The target was a plasmid stabilization protein from Sphingomonas: MKLVWTGRARTDLDRVWLFLAERDIALADGVTREIQLRCDRLVEFPRIAPTVTRDIRQWSMPNIGYVVTYTIDGDQIRIRRVHHAQEDRERA

The starting design was an 89-residue minibinder: DAERLFRLLSEEDFELLKRFVRRAGGRPEAAQASSRSAFVLAVVENVVRFLQGGDDDDDDEDFEPFTRDELVALVEIFKKLRREYKRMQ

Predicted structure:
Amino acid sequence: MKLVWTGRARTDLDRVWLFLAERDIALADGVTREIQLRCDRLVEFPRIAPTVTRDIRQWSMPNIGYVVTYTIDGDQIRIRRVHHAQEDRERA
Amino acid sequence: DAERLFRLLSEEDFELLKRFVRRAGGRPEAAQASSRSAFVLAVVENVVRFLQGGDDDDDDEDFEPFTRDELVALVEIFKKLRREYKRMQ
């Protein structure tokens, strides 16, 4: 299995970093690195997160408060979105 | 007063800000601004909402990632613009 970040997911990760870095760059670095490290583990356990629709899986990281949305496409694990749970309230 | 905000930015900073706005789905006001000063003002007025959430677009796009130096520069740009914008209030 091969891990791939979509352009949208990379932009999401950049937004996470920018949002945190205004307060504390070390915090921004730590949180975004943790998200990336956890996503890397999907290579070993691609189906660890439940599907939320047909092919879309959503993996919650409650200790840091972020959610990752990914799909499995052939031999690729594609990270599609990264968002904070608090951000979902503002989109409703 | 939008010219004051624009004058805070080097040409490099301005181009970096444009790349960020384009990749994050853009605010309609910023994406269609008629001048550089109008663009900067539109970004400042919407940056908090923009950073907290983005337009949902599920299409898979290839984007060149920002380097760390570029992200640090973006934080400094946002800090400068927000500080000056508050003074103008």

The site centered on a target helix carrying Asp14, Trp17, Leu18, Ala21 and Glu22. The binder's fifth helix lay along it, with salt bridges from binder Arg68 to target Asp29 and from binder Arg82 to target Glu22, while an acidic binder loop ran past the target's Arg8 and Arg10. All structures and effects on binding described here came from prediction, and none from laboratory measurement. Each variant was built on, and compared with, the best design so far, called the template.

Following G54W/V72F/V75W/K79Q, the complex showed severely impaired predicted binding, with no reliable pose. Binder Val72 and Val75 had both rested against target Trp17, and Val75 also against Ala21. Large aromatic rings may have overfilled that space, although the changes at binder Gly54, near target Arg15, and Lys79, against target Glu22, could also have contributed.

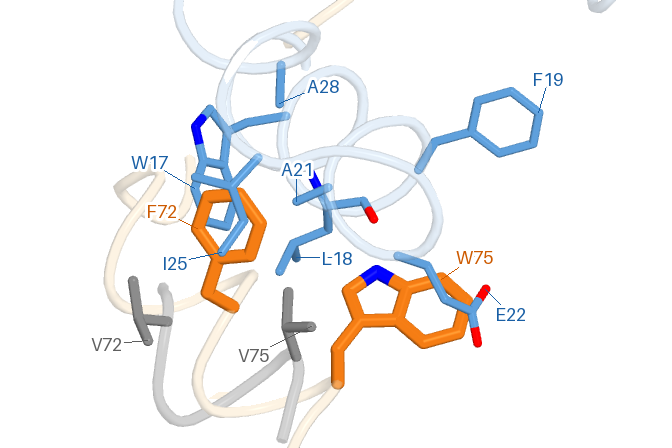
V75W and V72F on the earlier design's pose near Trp17 and Ala21, with old side chains gray, new ones orange and target residues blue. Here and below, any dashes link polar atoms that lie close in one sampled model; the text counts only contacts that most of the models share.

E15Q/F66P was flagged for a large loss of predicted affinity, and the binder could not be placed with confidence. Binder Glu15 had made no consistent contact and Phe66 had only grazed target Asp14, so the contacts did not explain the result.

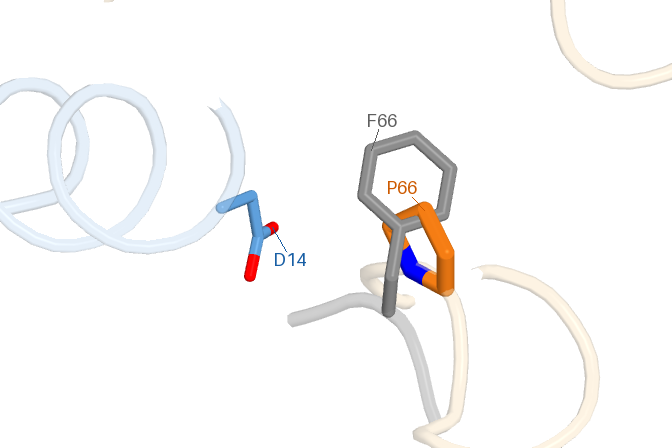
F66P beside target Asp14.

As far as modelled binding went, Q52N/E61Q/L71I/R82N was highly detrimental, leaving no dependable pose. Binder Gln52 and Glu61 had been peripheral, but Leu71 had sat against target Asp14, Trp17 and Leu18. A beta-branched isoleucine may have fitted less well there, and asparagine could not reproduce the salt bridge from binder Arg82 to target Glu22.

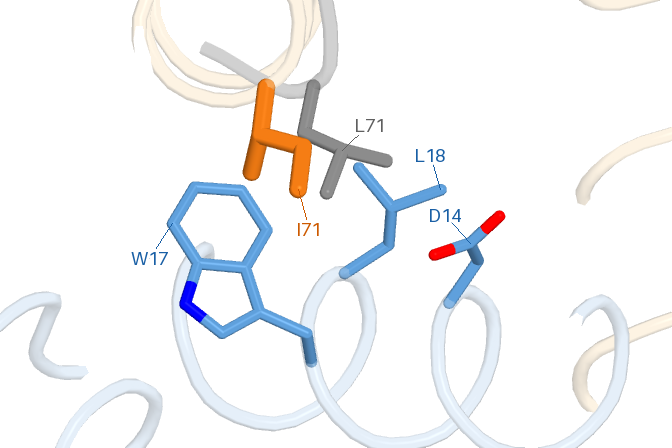
L71I with target Asp14, Trp17 and Leu18.

The predicted interaction of the D1Q/N46R/D56N/R68F variant was far weaker than the template's, and its pose was uncertain. Of the replaced binder residues, only Arg68 had held a steady contact, its salt bridge to target Asp29. Losing that charge pair was the most obvious suspect.

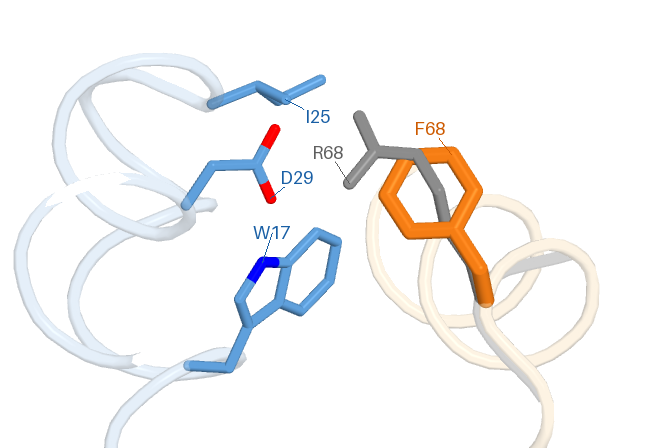
R68F near target Trp17, Ile25 and Asp29.

With F20Y/D60W/R68V/V75A, computed affinity was greatly diminished, again without a credible pose. The variant removed the charges that had paired binder Asp60 with target Arg78 and binder Arg68 with target Asp29. It also added a hydroxyl to the ring beside target Leu18 and shortened the side chain facing Trp17, so no single cause stood out.

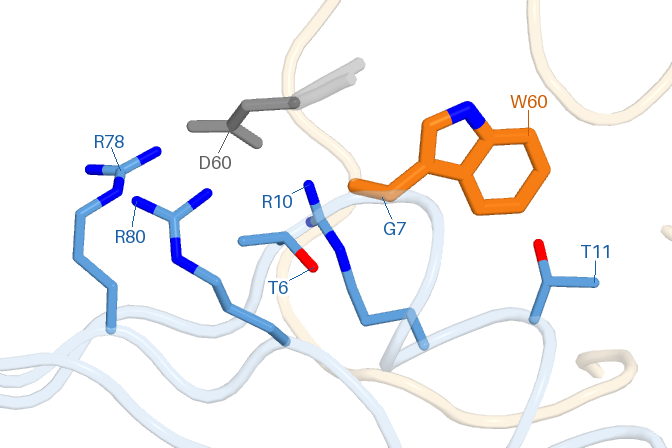
D60W on the earlier design's pose, near target Thr6, Arg10, Arg78 and Arg80.

Against the template, F50Q/L51D/F63H/R82N was predicted to give a poorer binder. None of the new residues kept a steady contact. Binder position 51 left target Leu18, position 63 lost its backbone hydrogen bond to Arg10, and position 82 its salt bridge to Glu22; binder Val72 also came off Trp17. Aspartate was probably ill suited to replacing a leucine in a nonpolar contact.

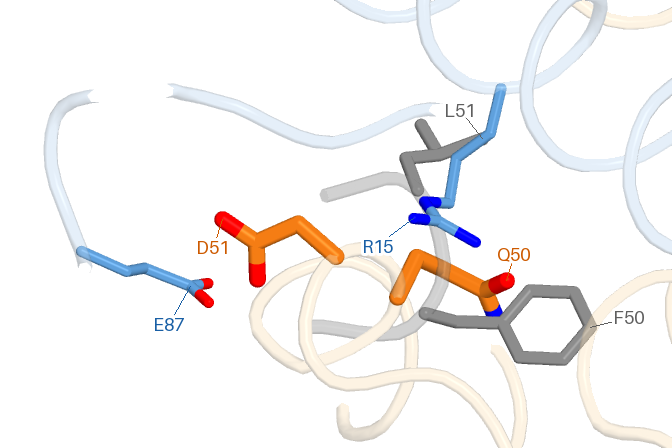
L51D and F50Q near target Arg15 and Glu87, with the old binder laid onto the new pose.

Following V47M/L51M/G53H/D55A, the complex showed improved predicted binding, and this variant became the template. Where binder Leu51 had touched target Leu18, the longer, more flexible Met51 reached Phe19 and made a backbone hydrogen bond with Arg15. Binder Ala55 gained a backbone hydrogen bond with target Arg81, while His53 stayed marginal and Met47 had no regular partner. Both new bonds used the binder's main chain, suggesting that this segment had settled better against the target.

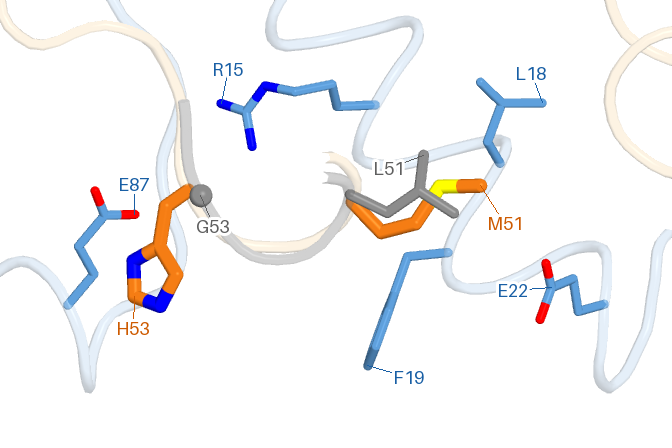
L51M and G53H with target Arg15, Leu18, Phe19 and Glu87.

M51F/L71M registered as essentially no change in predicted affinity, and the template was kept. Binder Phe51 retained the contacts with target Arg15 and Phe19, and Met71 those with Asp14, Trp17 and Leu18. Both positions apparently accepted another hydrophobic side chain of broadly similar reach.

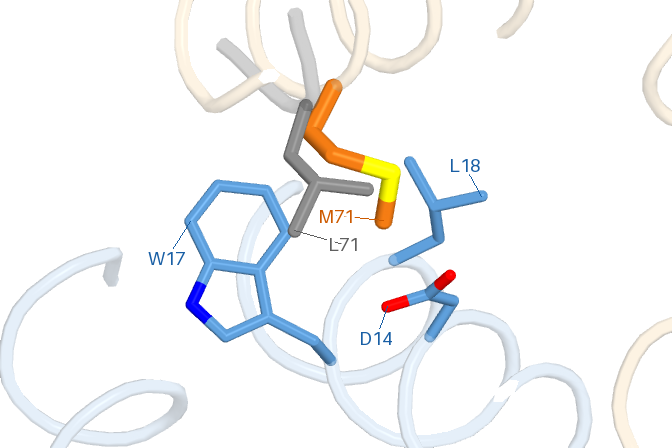
L71M against target Asp14, Trp17 and Leu18.

For modelled binding, A55Q/D57L was detrimental. Binder Leu57 lay against target Arg8 and made a backbone hydrogen bond with it, where Asp57 had only brushed it in this template. Binder Gln55, however, lost the backbone bond to target Arg81. That loss, or the removal of an acid near the target's arginines, may have outweighed the new contact.

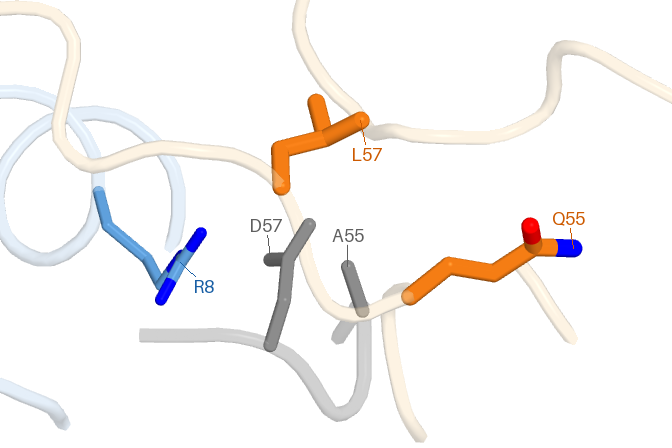
A55Q and D57L near target Arg8.

The F66A/L74I/V75A/R82K variant lost predicted strength against the template. Binder Ile74 still met target Leu18, Lys82 preserved the salt bridge to Glu22, and position 66 remained just within reach of Asp14. The clear difference was at binder position 75, where valine had covered target Trp17, Ala21 and Glu22 and alanine merely skimmed Leu18. Alanine was probably too small for the space.

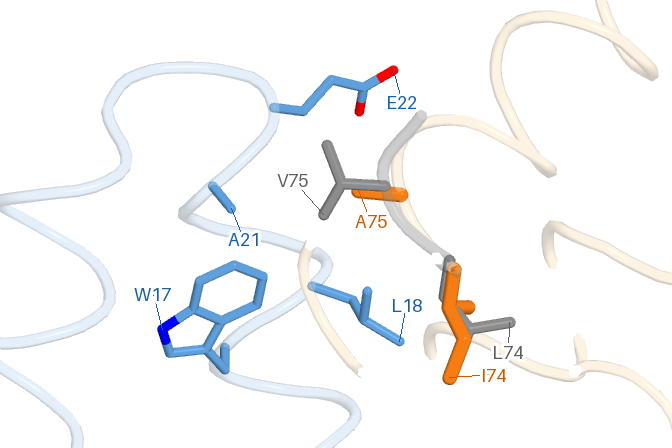
V75A and L74I facing target Trp17, Leu18, Ala21 and Glu22.

With A24I/D58E/D59V/F66P, computed affinity improved, and the variant became the template. The pose shifted and glancing contacts became firm ones: binder Ile24 with target Thr11, Val59 with Gly7 and Arg8, and Pro66 with Asp14. Binder Glu58 only edged toward target Arg8. Binder Phe50 also settled against target Thr11 and Arg15, and Phe78 against Glu22, though Ala55 lost its bond to Arg81. Broader nonpolar contact, including with the aliphatic stems of charged residues, plausibly accounted for the gain. F66P had fared badly alongside E15Q, so its effect seemed to depend on the accompanying changes.

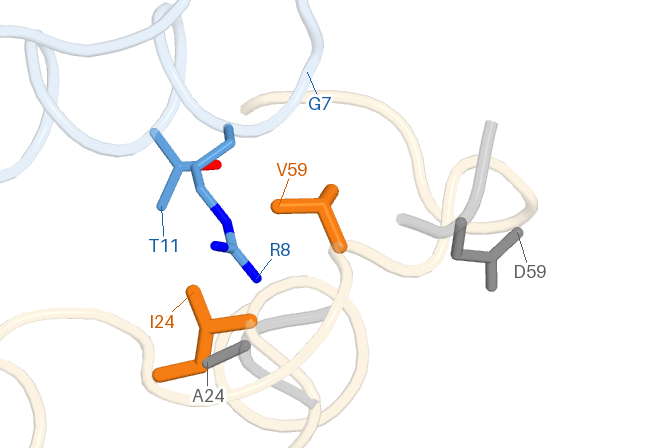
D59V and A24I with target Gly7, Arg8 and Thr11, the old binder laid onto the new pose.

Compared with the template, F50Q/H53Y/R68Y/R82Y was predicted to make a far poorer binder, with no trustworthy pose. Tyrosines could not maintain the salt bridges to target Asp29 and Glu22, and glutamine replaced the ring that had lain across target Thr11 and Arg15. Any of these could have mattered more than the change at the peripheral binder His53.

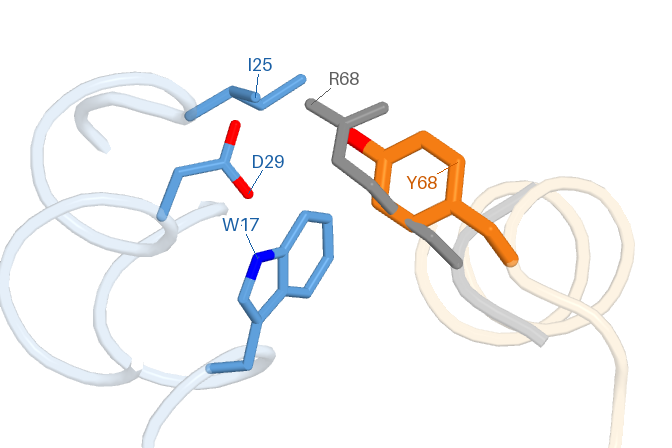
R68Y on the earlier design's pose, near target Trp17, Ile25 and Asp29.

After H53G/F78Y, the complex showed improved predicted binding, and both changes were carried into the template. The contacts offered little explanation. Binder Tyr78 lay against target Glu22 as phenylalanine had, the restored Gly53 only grazed Arg15 and Glu87, and Met51 actually lost its backbone bond to Arg15. Glycine may have eased the loop's geometry, or the hydroxyl may have suited the polar edge of the site.

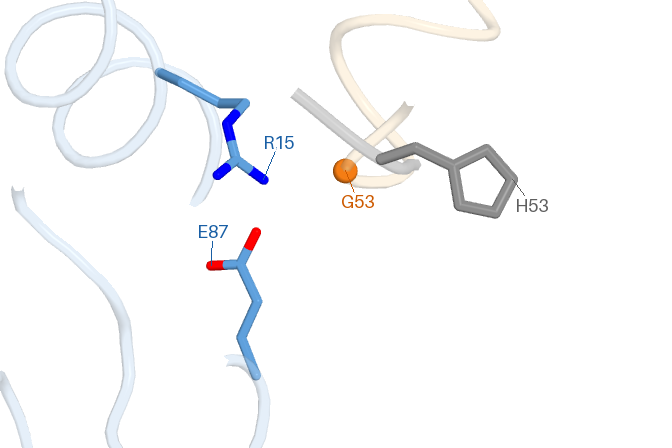
H53G near target Arg15 and Glu87.

R23Q/E58K/V75A/K79L was flagged for a large drop in predicted affinity. Binder Ala75 again made only faint contact where valine had fitted against target Trp17, Ala21 and Glu22. Leu79 still touched target Glu22 but without a complementary charge, Lys58 put a positive charge near target Arg8, and Gln23 kept only a light touch on Thr11. Added contacts from binder Met51 to target Phe19 and binder Phe63 to target Thr11 evidently did not compensate.

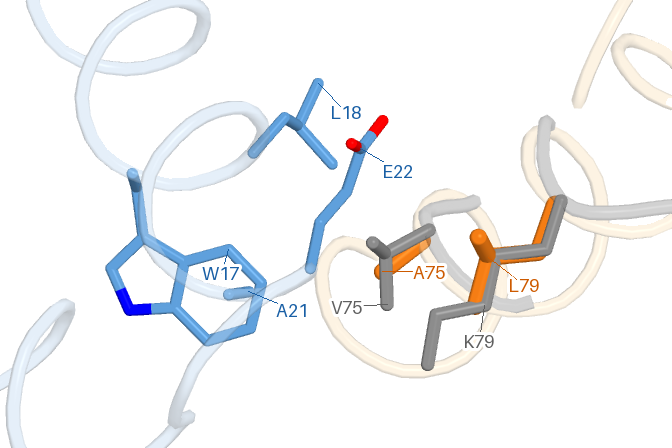
V75A and K79L facing target Trp17, Leu18, Ala21 and Glu22.

As for modelled binding, E29R/M51L/V59D/P66F was strongly detrimental. Binder position 29 stayed clear of the target, and Leu51 touched target Leu18 as Met51 now did. Binder Asp59 hydrogen-bonded to the backbone of target Arg8 but no longer covered Gly7, Phe66 loosened the contact with Asp14, and Pro65 came away from Arg10. Binder Arg23 gained hydrogen bonds to target Gly7 and Thr11, and Asp57 a salt bridge to Arg8. The result suggested that these polar links were worth less than the loop's close fit.

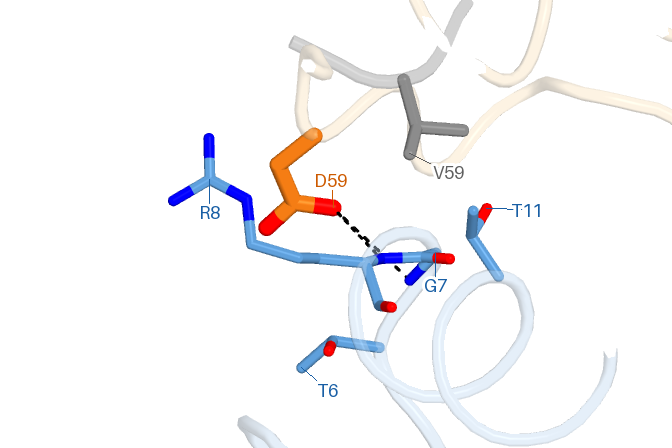
V59D with target Thr6, Gly7, Arg8 and Thr11.

The predicted interaction of the F20M/D56E/Y78K/K79Y variant fell far below the template's, and no pose was convincing. Binder Phe20 had rested on target Leu18, Asp56 had by now formed a salt bridge with Arg81, and Tyr78 and Lys79 had both met Glu22. Glutamate kept the charge, and the ring and amine merely traded places, so the geometry of these groups may have mattered as much as their presence.

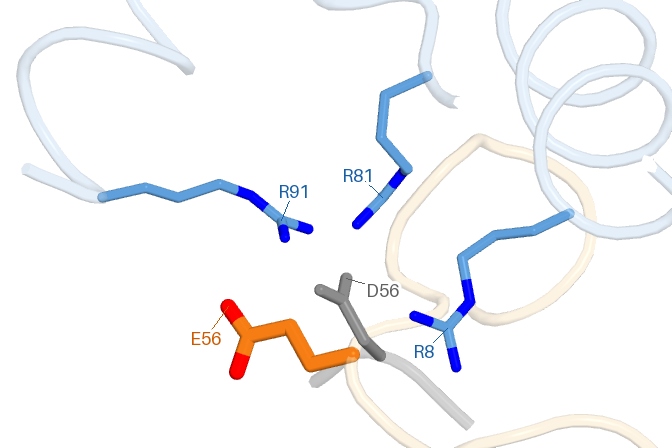
D56E on the earlier design's pose, near target Arg8, Arg81 and Arg91.

With F20M/F50Q/V59E/L71Y, computed affinity was sharply diminished and the binder's placement was unresolved. The variant took away the rings beside target Leu18 and Arg15, and put a charge where valine had covered target Gly7 and Arg8. Tyrosine at binder position 71 may also have been too bulky for a space that had accommodated leucine and methionine.

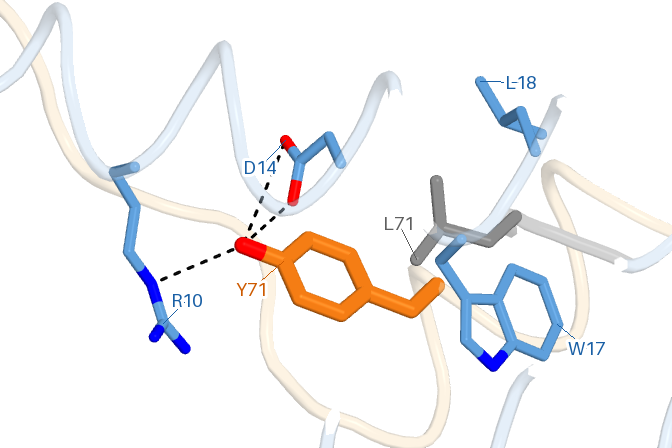
L71Y near target Arg10, Asp14, Trp17 and Leu18.

The best design overall was the H53G/F78Y variant, which differed from the start by A24I/V47M/L51M/D55A/D58E/D59V/F66P/F78Y. It had a confidently modelled interface and was predicted to bind far better than the starting design.

Its sequence was: DAERLFRLLSEEDFELLKRFVRRIGGRPEAAQASSRSAFVLAVVENMVRFMQGGADDEVDEDFEPPTRDELVALVEIYKKLRREYKRMQ

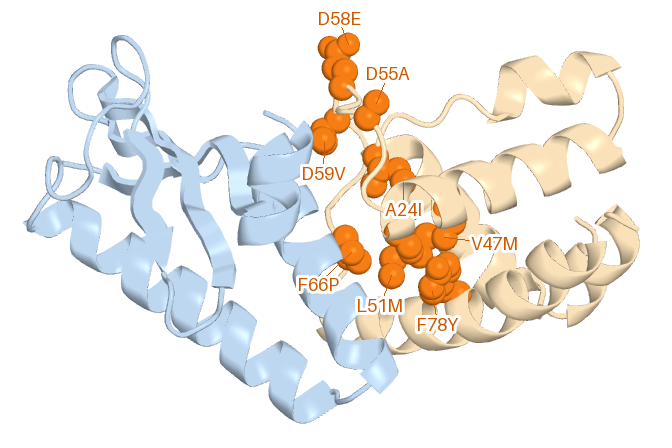
The final complex, with the target pale blue, the binder pale orange and side chains that differ from the start as orange spheres.

The predictions favored a close nonpolar fit around target Trp17 and Leu18, supplied by binder Phe20, Val72, Val75, leucine or methionine at 71, and methionine or phenylalanine at 51. They favored charge pairs around that core, from binder Arg68 to target Asp29, Arg82 to Glu22 and Asp56 to Arg81, with binder Tyr78 and Lys79 also against target Glu22. Toward the start of the target helix, they favored binder Phe50 across target Thr11 and Arg15, and compact nonpolar loop residues: Val59 at target Gly7 and Arg8, Pro65 at Arg10 and Pro66 at Asp14.

The predictions disfavored variants with alanine or tryptophan at binder position 75, isoleucine or tyrosine at 71, glutamine at 50, aspartate at 51, a replacement for Phe20, or an uncharged residue at 68 or 82. Because changes always came in groups, these preferences were inferred from recurring outcomes and contacts, and none was established for a single position alone.